Q: The target is an FH2 domain-containing protein from Heteroderinae, possibly just one domain of it.

Target sequence: MDHARCPYVEPKAPLPSYIKAALPNDVTAKIQQIQMDSNLNSEQKMERIDSIICDLPDTVIDQIPDPPRLAQLPAEVKQRVKQIERQHGKSFGTKFHEIMKYVDTLPDDTKSAAKGIFQ

Starting minibinder, 72 residues: QNDDDDDDEDNAIVAALLAALMMMRRLPILIYIEYGEDVEDVDEILERRFHSLFPFFAEFYRRERRRERRRQ

Structure prediction before any mutation:
Amino acid sequence: MDHARCPYVEPKAPLPSYIKAALPNDVTAKIQQIQMDSNLNSEQKMERIDSIICDLPDTVIDQIPDPPRLAQLPAEVKQRVKQIERQHGKSFGTKFHEIMKYVDTLPDDTKSAAKGIFQ
Amino acid sequence: QNDDDDDDEDNAIVAALLAALMMMRRLPILIYIEYGEDVEDVDEILERRFHSLFPFFAEFYRRERRRERRRQ
């Protein structure tokens, strides 16, 4: 009895189906392998998965749906945010400051369109 | 209020929307990592996260703008 198999160790739940639809199968498998790696803590897993996502081609990233509320932002604005987001080696705070600078350059018509989406 | 703060408020709203976009493009994957198998309604979690993140980003913009003005 003492040598019975250890209780089944469940992997983390699979990625949500709409994320799987956007990701190539080999990327999904790699993310799942990282998630199941008991040698990594949560921060290490997040860092590794973040690196994988930052390295994906734009053709793949563009298949991940925007949140419905934010999908109506002008395409050039969303493209600039994507460029800022995909920079390697920068903290979120640094990227936020780049967004602040970008917003300062926007025409009033563009700002009004964006505010209208929120309201 | 049509004072000088109107431009800052517009910019805060827009910056908060763009920061939310930046964060929320990753959130489905991050939610999966943090919560695992118990995530049944990702769209509801995303909506709650948007509503909690937006005021934070708008206030962050206002604080950073005030810091920049003090340095001038």

What is the site like?

A: It is mostly helical, with hydrophobic patches among charged residues, and the binder lays two helices against it. All structures and binding outcomes here come from computation, not measurement.

Q: Is binding tighter or looser after the binder substitution F54V?

A: Tighter, by prediction. On helix 2, valine touches target F118 just as phenylalanine does, but the binder shifts, bringing its I29 against target I64. The smaller side chain may let it settle better. F54V is kept.

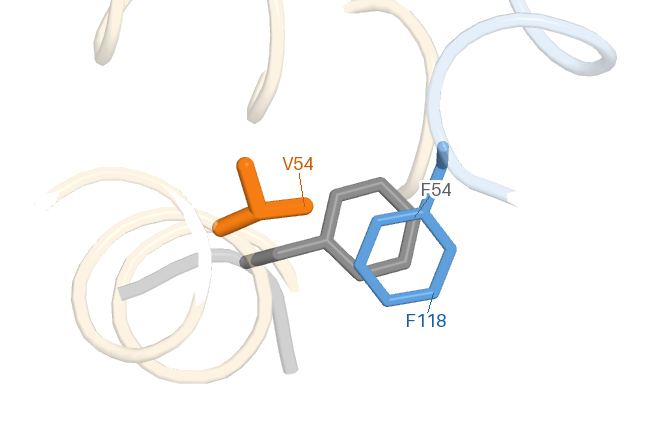
F54V beside target F118, with the old side chain gray, the new one orange and target residues blue. These views use one predicted model apiece and draw its polar contacts as dashes; a bond that most other predictions lack is treated as absent in the text.

Q: Is my colleague right that F57V with R65H binds more poorly than the best design so far?

A: Yes, predicted binding is far poorer, with no reliable placement of the binder. Helix 2 gives up F57's packing against target F92 and F96, and R65's salt bridge to target D104. Either loss could be responsible.

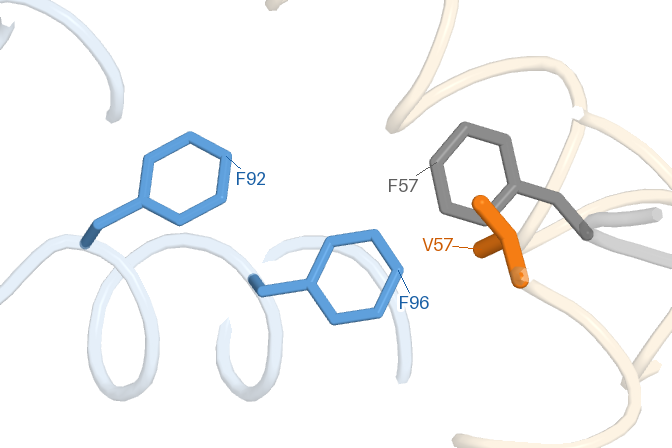
F57V with target F92 and F96.

Q: Judge L18M with R26V: does binding drop?

A: No, it is predicted to hold steady. On helix 1, methionine occupies much the same hydrophobic patch as leucine, around target V77, V81 and I99. Valine loses arginine's salt bridge to target D50 but still touches target I53. Neither is kept.

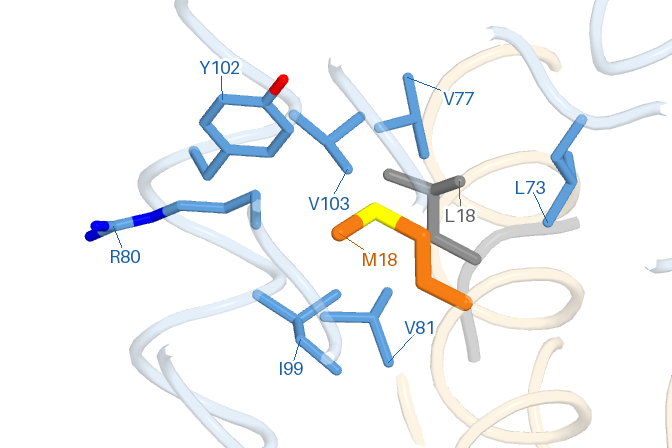
L18M among target V77, R80, V81, I99 and Y102.

Q: Tighter or looser after I13V, M24E and H51R?

A: Looser, in the model, and the binder moves. Its positions 13 and 24 still touch target K115 and P67, respectively, while position 51 on helix 2 trades a hydrogen bond to target R69 for a positive charge beside it. This trial cannot separate their effects.

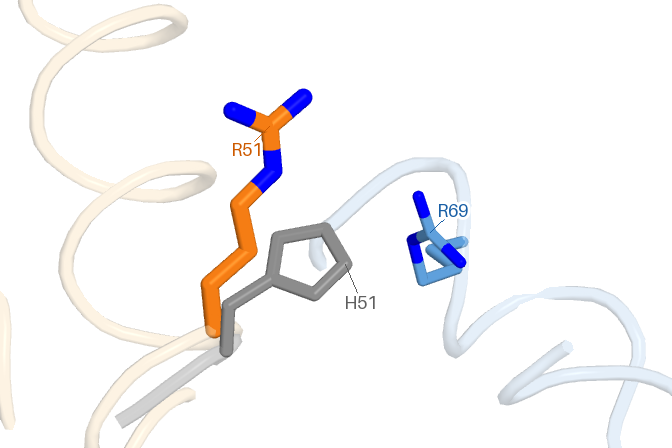
H51R with target R69.

Q: Is it true that H51R alone weakens binding?

A: No, predicted binding is comparable, despite the same like-charge pairing with target R69. The previous loss therefore probably involves I13V, M24E or the combination. H51R is set aside.

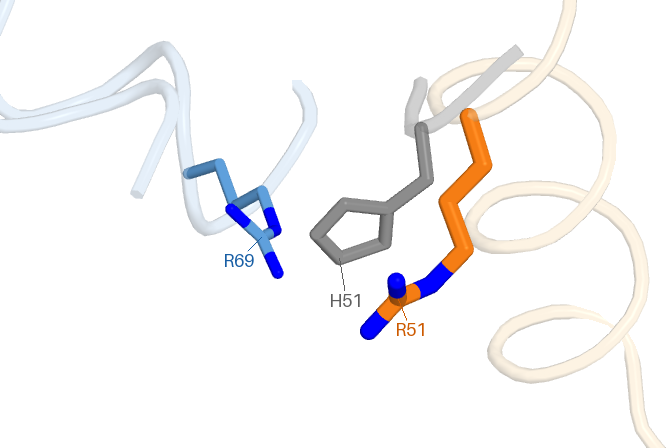
H51R beside target R69.

Q: Judge V14I, F50H and Y61F together: does binding drop?

A: Yes, it is predicted to drop sharply, leaving no trustworthy bound structure. Beforehand, binder V14 nestles against target V103 and A114, binder F50 against target L70 and F118, and binder Y61 against target F96 and M100. Any of these fits might be disturbed.

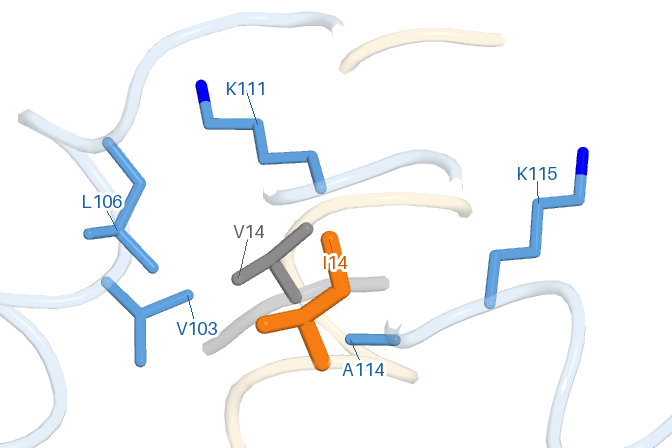
V14I among target V103, K111 and A114.

Q: Tighter or looser after M24E, E47D and F60R?

A: Tighter, as computed, and all three are kept. Binder E24 stays against target P67 and adds a salt bridge to target R69, while binder D47 preserves its own bridge there. Binder R60 still lies against target F96 and also pairs with target E47. Adding complementary charges while retaining packing plausibly helps, though no substitution earns the credit alone.

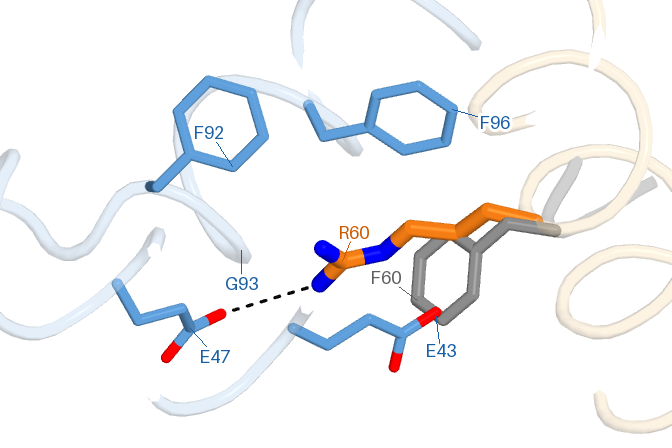
F60R near target E43, E47 and F96, with the old binder overlaid on the new pose.

Q: Does R26M with F50I bind more poorly than the best design so far, as my colleague thinks?

A: Yes, far more poorly by prediction. Methionine lacks arginine's salt bridges to target D50 and E85, and position 50 switches from target R69 to F118. The binder shifts and its E24 bridge breaks, so lost charge pairing may contribute.

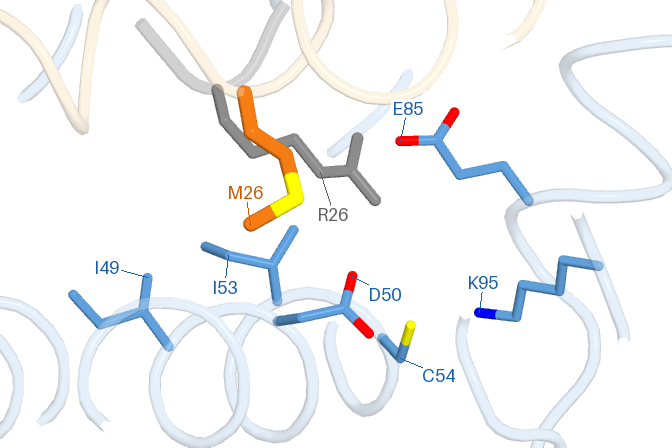
R26M near target I49, D50, I53 and E85.

Q: Judge L21A with V39A: does binding drop?

A: Yes, modelled binding drops. On helix 1, leucine reaches target R69 and L73, whereas alanine meets only target L70. Binder loop position 39 lets go of target L15. Both truncations probably sacrifice hydrophobic packing.

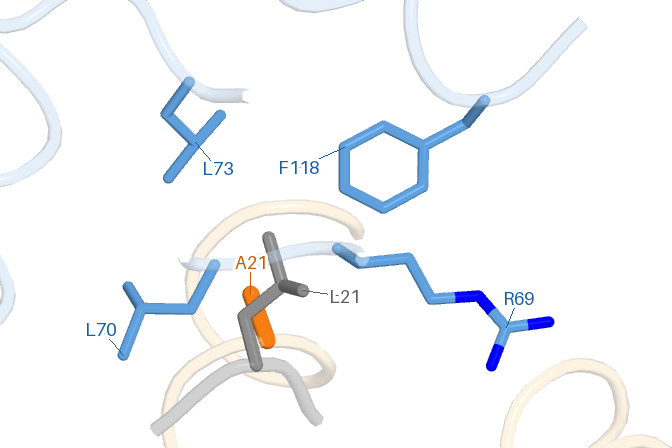
L21A near target R69, L70 and L73.

Q: Tighter or looser after E37D?

A: Neither, really, in the prediction. The shorter loop residue stops packing against target K20 but retains the salt bridge, suggesting that the charge suffices. The binder keeps E37.

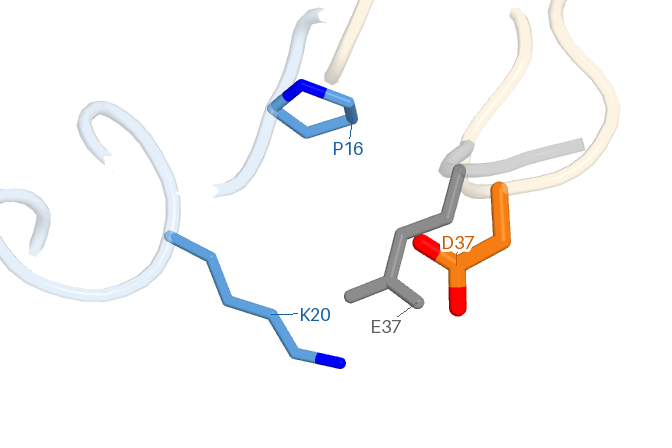
E37D with target P16 and K20.

Q: Is it true that M22W, D41W and E68S together weaken binding?

A: Yes, predicted binding is much weaker. On helix 1, tryptophan keeps most of methionine's neighbours but loses target I84, and may be too bulky. Loop position 41 has no lasting contact either way, while serine on helix 2 forfeits glutamate's hydrogen bond to target H97. The cause is not isolated.

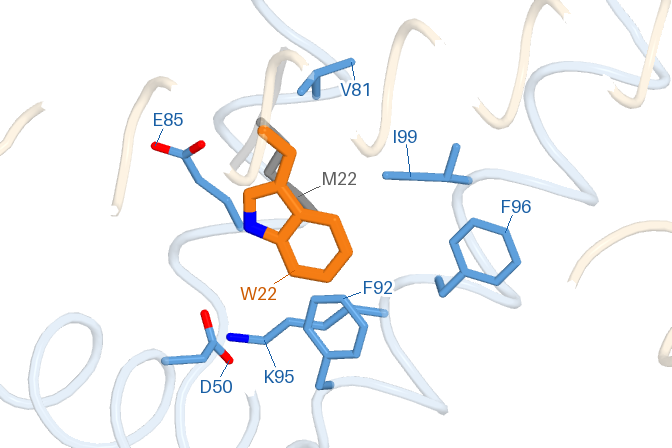
M22W among target E85, F92, K95 and I99.

Q: Judge R26Y with H51R: does binding drop?

A: Yes, it drops in the model. Tyrosine replaces the salt bridges to target D50 and E85 with a hydrogen bond to D50. Position 51 goes from touching target F118 to hydrogen bonding with its backbone. The binder shifts, and its D10 and N11 lose polar contacts, perhaps to accommodate the ring.

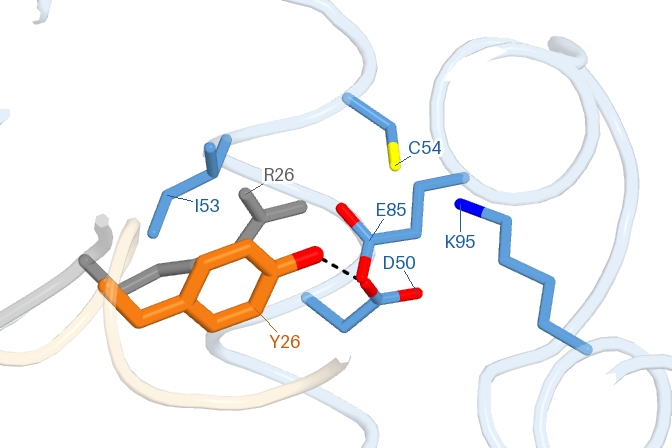
R26Y near target D50, I53 and E85.

Q: Tighter or looser after Y32L?

A: Looser is the prediction. Late in helix 1, tyrosine spans target L15, I19, K20 and L23, whereas leucine reaches only target P16. This patch seems to suit a broad ring.

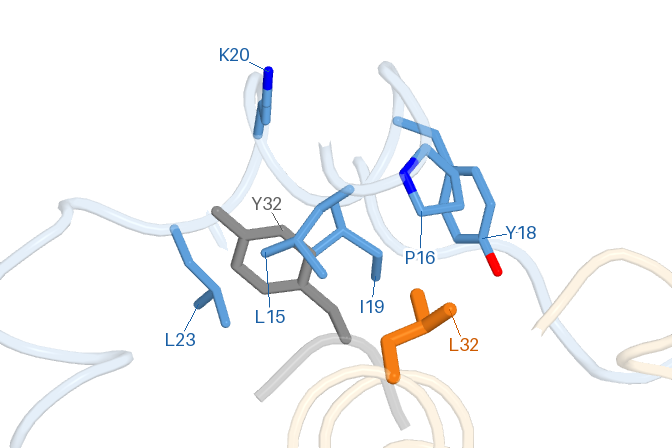
Y32L among target L15, P16, I19, K20 and L23.

Q: Is my colleague right that R26N with H51R binds more poorly than the best design so far?

A: No, it is predicted to bind more strongly, and both are kept. Asparagine gives up the salt bridges but hydrogen bonds to target D50, still touches target I53 and removes a positive charge near target K95. Position 51 leaves target F118 and lies near target R69. Since tyrosine fares worse alongside the same H51R, asparagine's compactness probably matters.

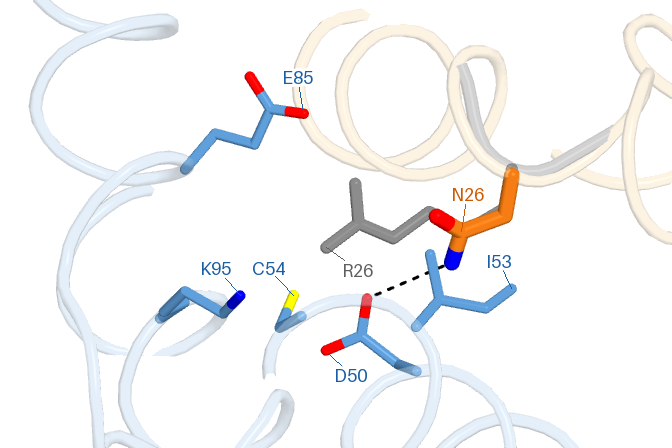
R26N near target D50, I53 and K95.

Q: Judge A19W: does binding drop?

A: Yes, computed binding falls steeply. On helix 1, alanine touches only target F96. Tryptophan adds target F92, K95 and I99, but binder M22 loses its hold on the first two. The ring apparently crowds out a useful neighbour.

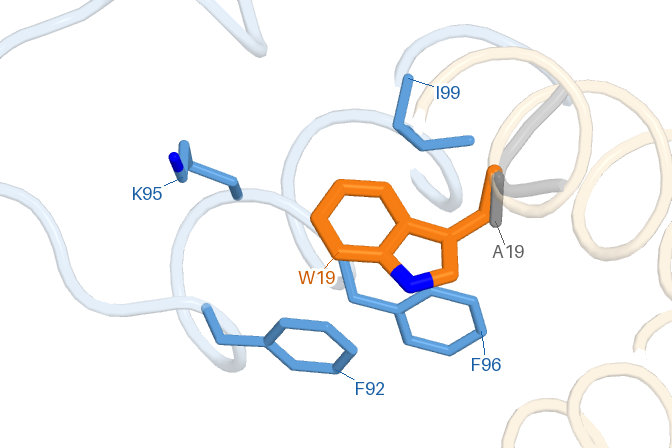
A19W among target F92, K95, F96 and I99.

Q: Tighter or looser after V14D, M22Q and D47T?

A: Far looser by prediction, with no dependable complex to inspect. Aspartate puts charge where valine meets target V103, glutamine puts polarity where methionine meets target I84 and F92, and threonine cannot form a salt bridge with target R69. Each could hurt.

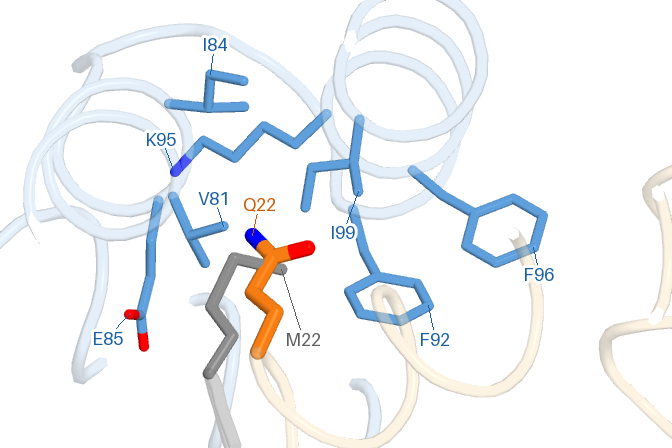
M22Q among target I84, E85, F92 and K95.

Q: Which design is best overall?

A: The one carrying M24E, R26N, E47D, H51R, F54V and F60R, predicted to bind far better than the start, with a confidently modelled interface.

Final sequence: QNDDDDDDEDNAIVAALLAALMMERNLPILIYIEYGEDVEDVDEILDRRFRSLVPFFAERYRRERRRERRRQ

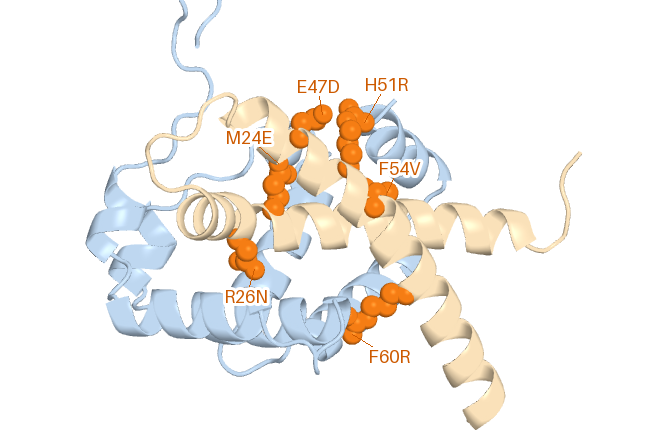
The final complex, with the target pale blue, the binder pale orange and changed side chains as orange spheres.

Q: What does this target want from a binder?

A: The predictions favor a hydrophobic face on binder helix 1, with V14, L21, M22 and leucine or methionine at 18, plus a small A19, a compact polar N26 and an aromatic Y32. On helix 2, they favor valine at 54 and retaining aromatic F50, F57 and Y61. Around that core, they favor acidic side chains at 24 and 47 facing target R69, another at 37 facing target K20, and arginines at 60 and 65 facing target E47 and D104.

They disfavor tryptophan at binder position 19, tyrosine at 26 and leucine at 32. Trimming the hydrophobic face or making it polar also looks costly, though that advice, like much of the case for individual core and charged residues, rests on substitutions made together.